The target was an IclR-type helix-turn-helix domain-containing protein from Enterobacterales, and the sequence used may represent just one of its domains. The site was a largely helical surface with an adjoining loop, and the binder was a nanobody.

Target sequence: MYVTPTPAPFTSPNDSERTNLATILNTVDLRATAPRINVLHYLNTTDIPVTAEMVSRCVDLPLSTAYRTLTALEVTRLAGVTFGRGDVTRWFRFTPDTPQHCPACGQSLYGEYA

Starting nanobody: QVQLQESGGGLVQAGGSLRLSCAASGSTSSIYMMGWYRQAPGKQRELVAVILGGGTKYADSVKGRFTISRDNAKNTVYLQMDSLRPEDTAVYYCNAWDDDDEDLEYWGQGTQVTVSS

The predicted pose of the binder on its target:
Amino acid sequence: MYVTPTPAPFTSPNDSERTNLATILNTVDLRATAPRINVLHYLNTTDIPVTAEMVSRCVDLPLSTAYRTLTALEVTRLAGVTFGRGDVTRWFRFTPDTPQHCPACGQSLYGEYA
Amino acid sequence: QVQLQESGGGLVQAGGSLRLSCAASGSTSSIYMMGWYRQAPGKQRELVAVILGGGTKYADSVKGRFTISRDNAKNTVYLQMDSLRPEDTAVYYCNAWDDDDEDLEYWGQGTQVTVSS
């Protein structure tokens, strides 16, 4: 039996990282709120795709806020989605260099419109 | 404060089409994301589609059949529903989020869509 890897704990962005994240958010016409900065940073630093419940717990956000933030990042293509075992939605940091498959689980990381 | 008004629901035979509209009025300049949810009797409300700028997201059950679009000049979002199935029967709710205050989430009153077999 293979145990699913646990995501890395959240570490707050430093000032330089925060400035870069704010710029990225502004480029897609999103105001750089603390939840958006912290969730985008978490997606940059985690090794595996994460659920909204993981984001809520690790970033210390209400679950509804985690969902709204992840949805906004997904629609603006700063985050992508994949489905883990049991069809649970998971988000990951999406960039032009994002591999087509998750290195940890092998699932497709493309196809939000496929 | 923002008010959302849905229209375009009704009764349609399976395989038919409907176009839902949702007009936003009031202080709409900071609304960043709009969408459609639906709730069938005895089920939880579920996401159908959302739009932000030019980006969209759809529930898997409606991909290829439903299309969300937005007319920013009219502050109106649309849901074109094609190839309707009886399982699409639900109350459809328009939803919007305000960028100025993450606690401000707006909902319409809902419009009934009924698809007969």
């Amino acid at each position: 039996m293979y145990v699913t890897p646990t995501p890395a704990p959240f570490t707050s962005p430093n000032d330089s990282e925060r400035t870069n994240l704010a710029t990225i958010l502004n480029t897609v016409d999103l105001r750089a709120t603390a939840p958006r900065i912290n969730v985008l940073h978490y997606l940059n630093t985690t090794d595996i795709p994460v659920t909204a419940e993981m984001v809520s717990r690790c970033v210390d956000l209400p679950l509804s806020t985690a969902y709204r933030t992840l949805t906004a990042l997904e629609v603006t293509r700063l985050a992508g989605v994949t489905f883990g075992r049991g069809d649970v939605t998971r988000w990951f940091r999406f960039t032009p260099d994002t591999p087509q498959h998750c290195p940890a689980c092998g699932q497709s990381l493309y196809g939000e419109y496929a | 404060q923002v008010q959302l008004q849905e229209s375009g629901g009704g009764l349609v035979q399976a395989g038919g089409s409907l176009r839902l509209s949702c007009a936003a009025s009031g202080s709409t300049s900071s609304i960043y994301m709009m969408g459609w949810y639906r709730q069938a009797p005895g089920k939880q409300r579920e996401l159908v589609a959302v739009i932000l700028g030019g980006g969209t997201k759809y529930a898997d059950s409606v991909k290829g059949r439903f299309t969300i679009s937005r007319d920013n000049a009219k502050n109106t979002v649309y849901l074109q529903m094609d190839s309707l199935r009886p399982e699409d029967t639900a109350v459809y709710y328009c939803n919007a989020w305000d960028d100025d205050d993450e606690d401000l989430e707006y909902w319409g009153q809902g419009t009934q869509v009924t698809v007969s077999s």

Residues were numbered sequentially along each chain, without an antibody numbering scheme. All structures and outcomes below were computed predictions, and none was tested experimentally.

On the target, the site combined an uncharged patch (Leu30, Thr71, Ala72, Val75, Thr76) with the charged side chains of Arg31, Arg36, Arg68 and Glu74. The nanobody's CDR1 and CDR2 covered the patch, while its acidic CDR3 faced the arginines. Each round made one replacement in the parent sequence, meaning the best design so far.

The first round, D99A in CDR3, was predicted to be damaging. Binder Asp99 had formed a salt bridge with target Arg36, and had rested against Arg31 while hydrogen bonding to it through the backbone. With alanine, the nanobody could not be placed confidently, perhaps because a methyl group offered the arginines no countercharge.

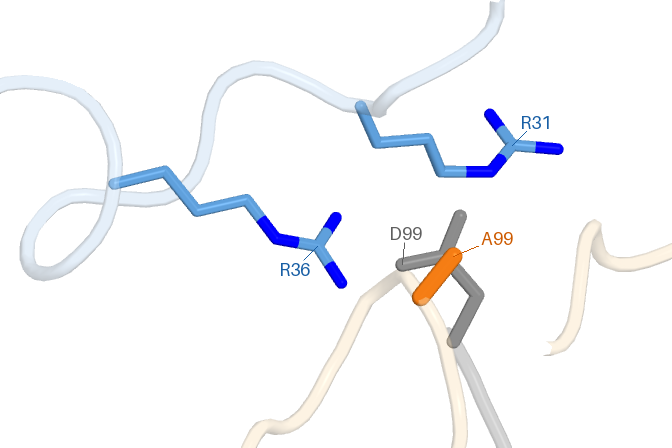
D99A is shown with target Arg31 and Arg36, with the old side chain in gray, the new one in orange and target residues in blue. Each close-up shows one of several predicted models, with close polar atoms joined by dashes; some don't hold up in repeat predictions, and the text doesn't count them.

D99G also ranked lower than the parent sequence and gave no reliable binding arrangement. Glycine kept the backbone groups but had no carboxylate for target Arg36, and it may have loosened the loop as well.

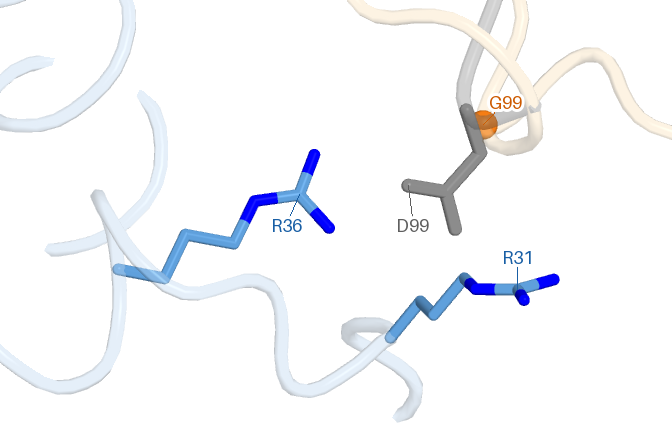
D99G is shown beside target Arg31 and Arg36.

With Y32G in CDR1, predicted binding was essentially unchanged. The binder's tyrosine had lain against target Leu30 and Arg36, whereas glycine made no lasting contact. Binder Leu52 also lost touch with target Val75 and Thr76, and binder Asp99 lost its backbone hydrogen bond to Arg31. The contacts did not explain why these losses cost so little.

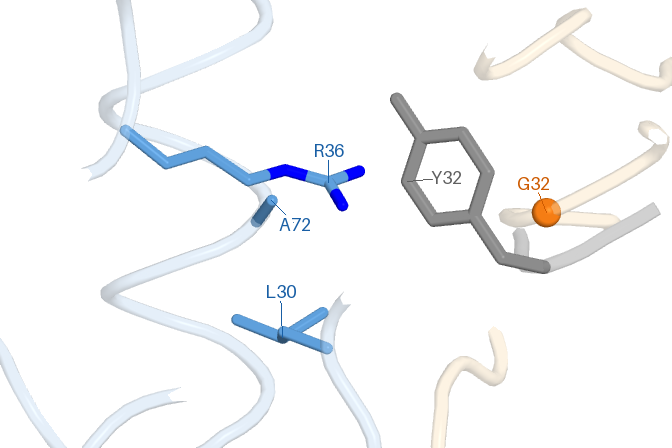
Y32G is shown near target Leu30, Arg36 and Ala72.

W97R in CDR3 was predicted to weaken binding. Binder Trp97 had pressed against target Arg68, a favorable pairing of an aromatic face with a positive side chain. Arginine would have brought like charges together, which may explain why no convincing complex emerged.

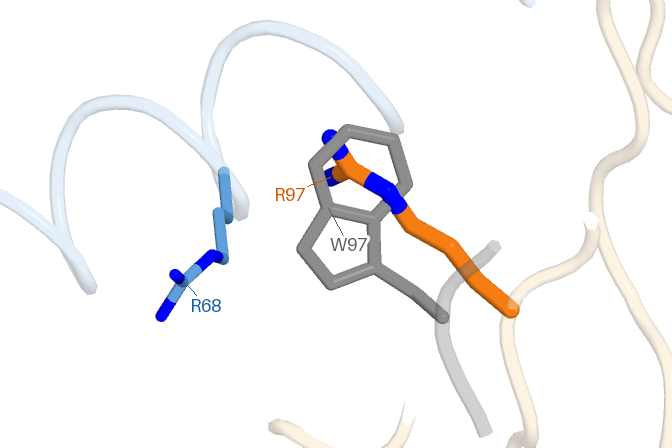
W97R is shown with target Arg68.

Predicted binding was reduced by M33F in CDR1. Binder Met33 had leaned on target Thr71, but with phenylalanine the nanobody's position became uncertain. A rigid ring probably fitted poorly where a slender, flexible chain had been.

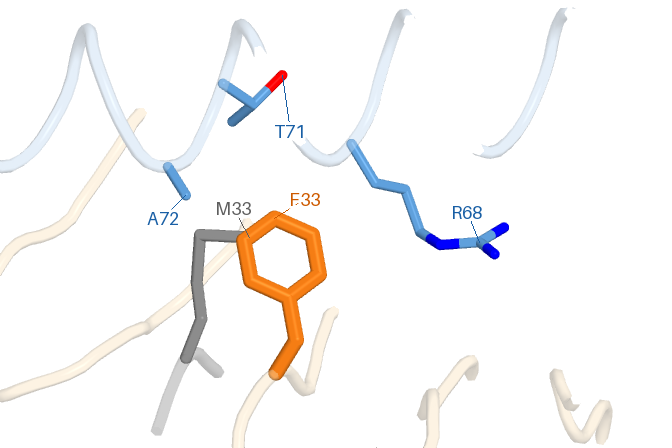
M33F is shown near target Arg68, Thr71 and Ala72.

The next replacement, L52F in CDR2, ranked lower. Binder Leu52 had nestled among target Leu30, Ala72, Val75 and Thr76, and the variant produced no dependable model of the complex. Phenylalanine was still hydrophobic, so its size or flat shape was the likelier problem.

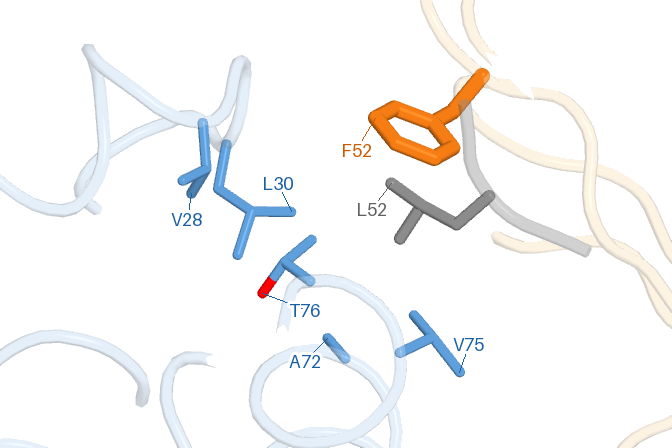
L52F is shown among target Val28, Leu30, Ala72, Val75 and Thr76.

Y32N was predicted to be tolerated, without a gain. Asparagine traded the tyrosine's contacts with target Leu30 and Arg36 for a hydrogen bond to the backbone of Asp29, and binder Asp103 gained one to target Thr65. Together with the glycine result, this suggested that the ring was dispensable. The parent sequence kept Tyr32.

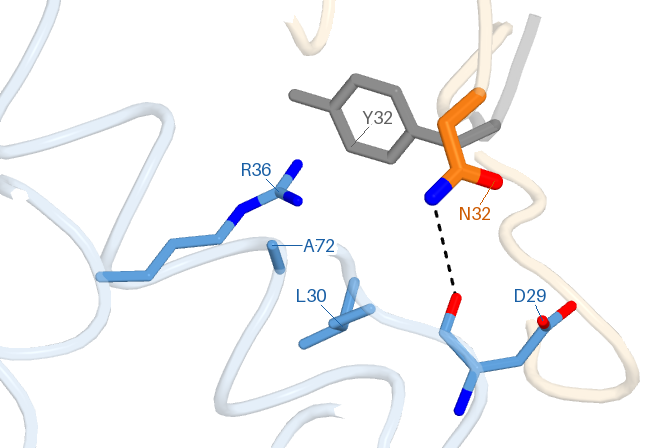
Y32N is shown with target Asp29, Leu30, Arg36 and Ala72.

For D99V, predicted binding was reduced. Valine offered nonpolar bulk in place of the salt bridge to target Arg36, and the docking was again uncertain. Alanine, glycine and valine all lacked the negative charge, making its loss the simplest shared explanation.

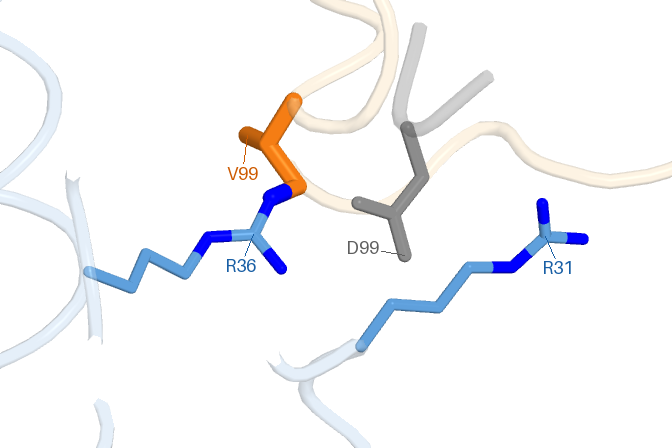
D99V is shown beside target Arg31 and Arg36.

K57E in CDR2 was predicted to be damaging. Binder Lys57 had run alongside target Glu74 and formed a salt bridge with it. The reversal left no trustworthy placement, plausibly because attraction had turned into repulsion between carboxylates.

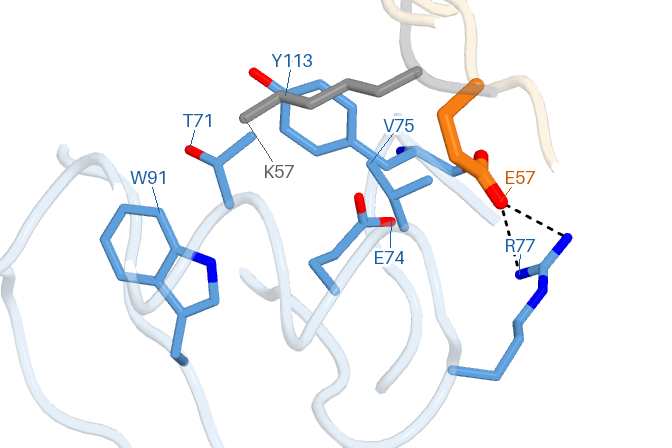
K57E is shown with target Glu74 and nearby residues, including Thr71, Val75 and Arg77.

M33Y ranked below the parent sequence. The methionine's contact with target Thr71 gave way to an unresolved binding arrangement. Tyrosine thus behaved like phenylalanine despite its hydroxyl, supporting the idea that an aromatic ring was too bulky here.

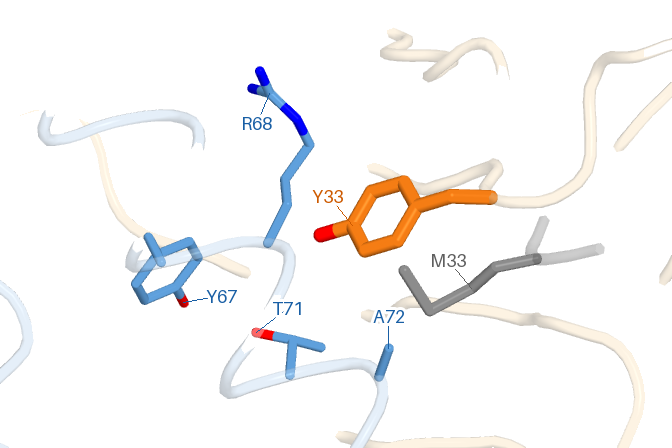
M33Y is shown near target Tyr67, Arg68, Thr71 and Ala72.

V50M in CDR2 was predicted to strengthen binding greatly. Binder Val50 had only grazed target Thr71 and Val75, whereas the longer methionine settled against Thr71. Binder Met33 gained contact with target Ala72 and Val75, and binder Trp97 with Thr71, although Leu52 slipped off Val75. Methionine seemed to fill a gap and tighten the surrounding fit. This variant became the parent sequence.

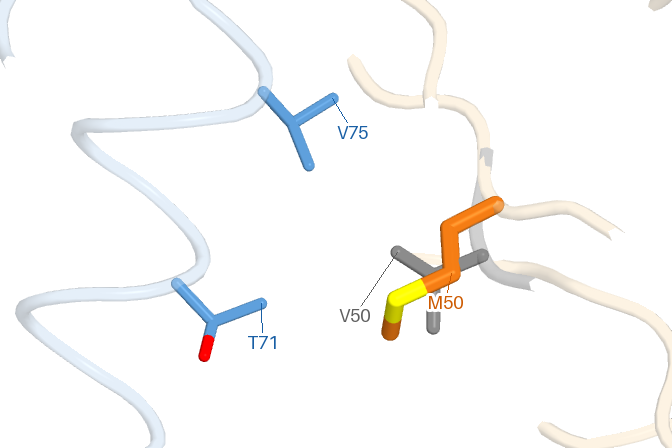
V50M is shown with target Thr71 and Val75.

T56Q in CDR2 left predicted binding about the same. Binder Thr56 had only brushed target Val75 and Arg77, and glutamine merely brushed Val75. The longer polar chain found no firm partner and was not kept.

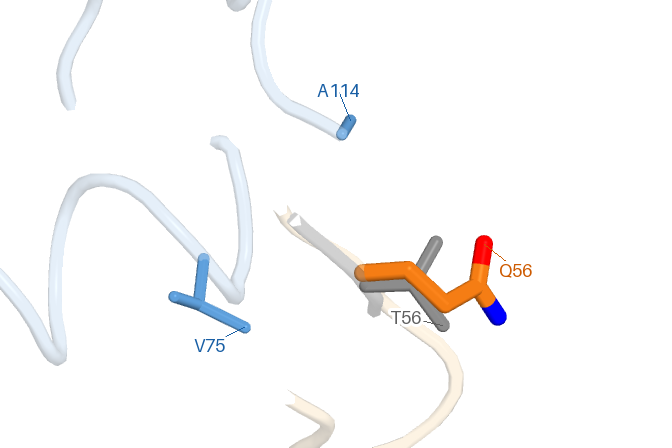
T56Q is shown near target Val75 and Ala114.

Predicted binding was improved by L52I. In the parent sequence, leucine had contacted target Leu30, Ala72 and Thr76, while isoleucine sat on Thr71, Ala72 and Val75. Binder Met50 also reached Val75, while Met33 gave up its contacts with Thr71, Ala72 and Val75. Moving the branch closer to the backbone apparently suited this helical face without adding volume. Ile52 joined Met50 in the parent sequence.

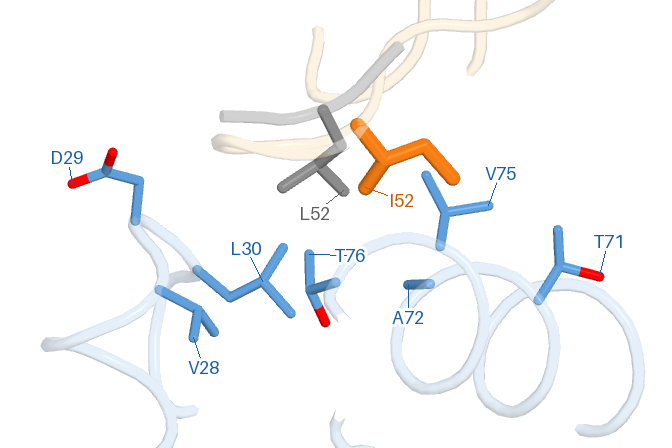
L52I is shown with target residues including Leu30, Thr71, Ala72, Val75 and Thr76.

L104E in CDR3 ranked level with the parent sequence. Leucine and glutamate both stayed at the fringe of target Arg68, so the added charge made no salt bridge. Binder Asp103 also lost a backbone hydrogen bond to that arginine. Leu104 was retained.

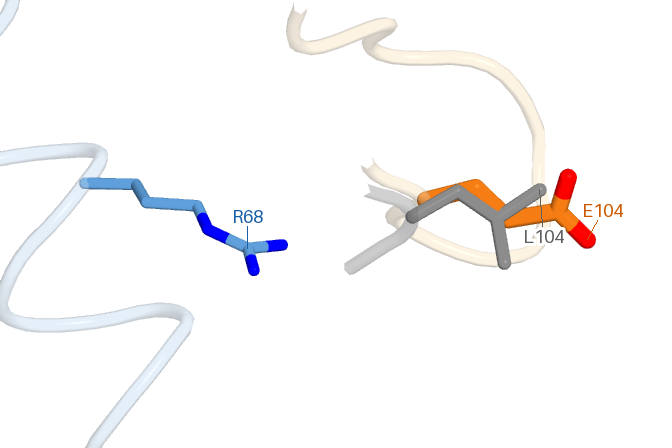
L104E is shown near target Arg68.

T56L was predicted to be tolerated but no better. Like threonine, leucine only skimmed target Val75. Elsewhere, binder Gly54 gained a hydrogen bond between its backbone and that of target Val28, and binder Lys57 no longer lay against Glu74. Position 56 seemed too peripheral to benefit from a greasier side chain, and threonine stayed.

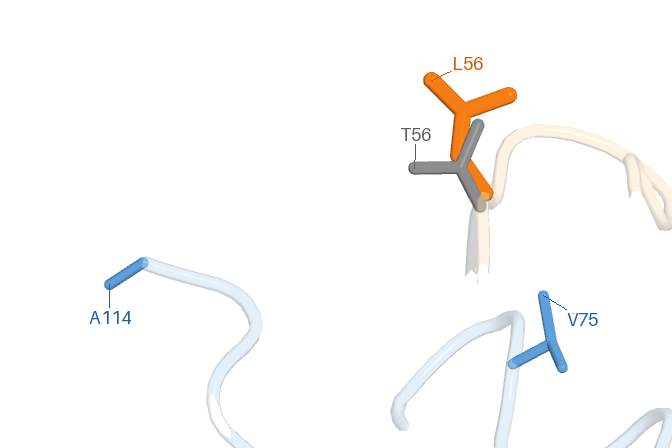
T56L is shown near target Val75 and Ala114.

I52V was predicted to weaken binding. Valine kept isoleucine's contacts with target Ala72 and Val75 but touched Thr76 instead of Thr71. Binder Trp97 also left Thr71, while target Arg68 lost its backbone hydrogen bond from binder Asp103 and its close fit with Glu105. Valine had the same branching but was one carbon shorter, suggesting that reach mattered along with shape.

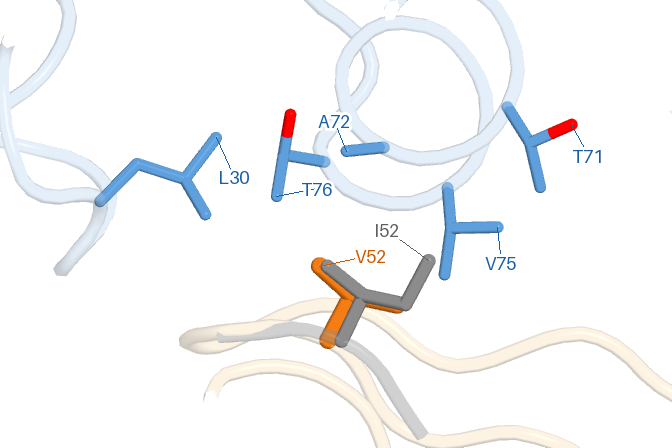
I52V is shown among target Leu30, Thr71, Ala72, Val75 and Thr76.

G53D in CDR2 ranked far lower. Binder Gly53 had made only glancing contact with target Val28 and Asp29, and with aspartate no confident complex was found. Repulsion from Asp29, crowding, or the loss of a backbone shape that favored glycine could each have been responsible.

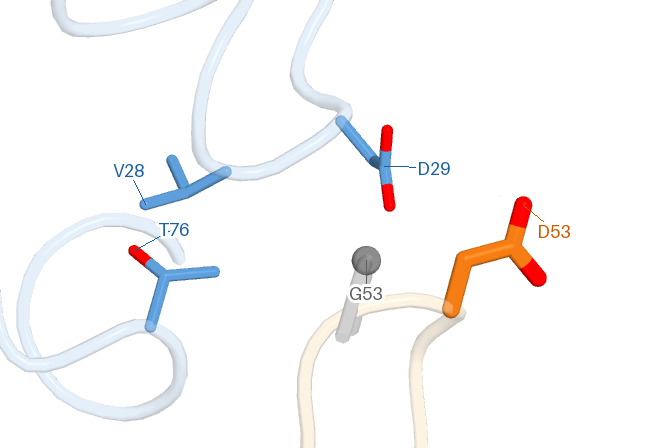
G53D is shown with target Val28, Asp29 and Thr76.

G54F in CDR2 was predicted to be advantageous. Binder Gly54 had scarcely met target Val28 and Asp29, whereas phenylalanine spread across Thr27, Val28 and Asp29 and formed a backbone-to-backbone hydrogen bond with Val28. Binder Lys57 ceased to lie against target Glu74. The same bond and the same loss had accompanied T56L without benefit, so the surface covered by the ring was the likelier source of the gain. Phe54 was carried into the parent sequence.

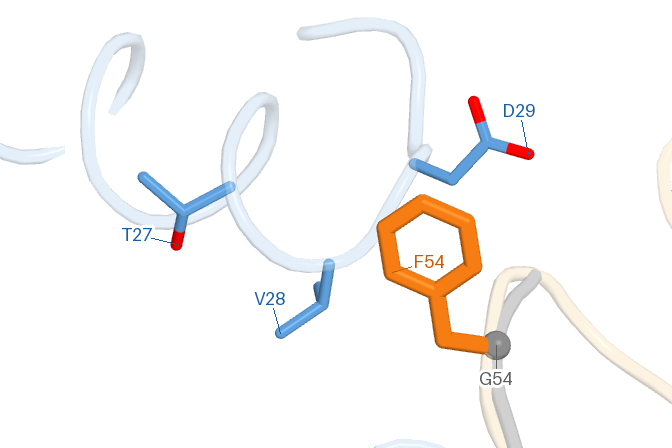
G54F is shown with target Thr27, Val28 and Asp29.

T56Q, made this time in the parent sequence containing Ile52 and Phe54, again left predicted binding unchanged. Glutamine, like threonine, had only marginal contact with target Val75, and it was not adopted.

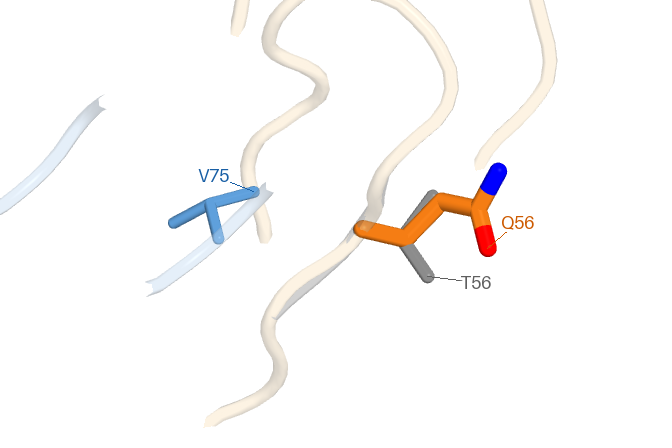
T56Q is shown near target Val75.

The best design carried V50M, L52I and G54F. It ranked far higher than the starting nanobody, and its interface was predicted with confidence.

Final nanobody: QVQLQESGGGLVQAGGSLRLSCAASGSTSSIYMMGWYRQAPGKQRELVAMIIGFGTKYADSVKGRFTISRDNAKNTVYLQMDSLRPEDTAVYYCNAWDDDDEDLEYWGQGTQVTVSS

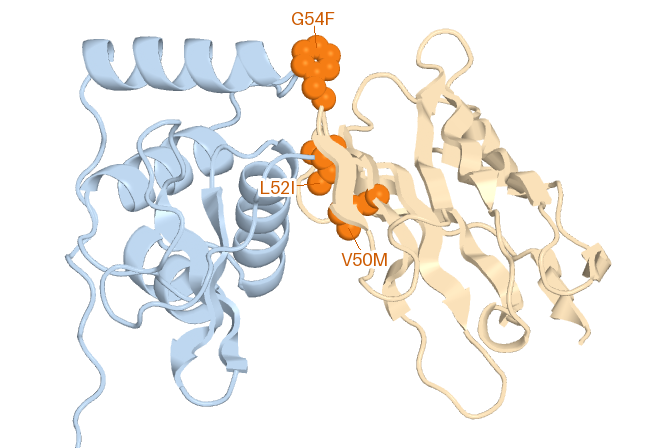
The whole final complex is shown with the target in pale blue, the binder in pale orange and the side chains that differ from the start as orange spheres.

Overall, the predictions favored a well-fitted hydrophobic CDR2 flanked by complementary charges. Target Thr71, Ala72 and Val75 were best covered by a long, flexible methionine at binder position 50 and an isoleucine at 52, while target Thr27 to Asp29 accommodated an aromatic ring at 54. The models also favored keeping an acid at binder position 99, which finally formed salt bridges with target Arg31 and Arg36, a positive side chain at 57 for target Glu74, and tryptophan at 97 against target Arg68 and Thr71. Binder Glu102, Asp103 and Glu105 added contacts around target Thr65 and Arg68, though they were never varied.

Binder positions 32, 56 and 104 were indifferent to the replacements tried. The predictions argued against aromatic rings at 33 and 52, shortening 52 to valine, removing the charge at 99, and placing a charge near a like one on the target, as with arginine at 97, glutamate at 57 or aspartate in place of Gly53.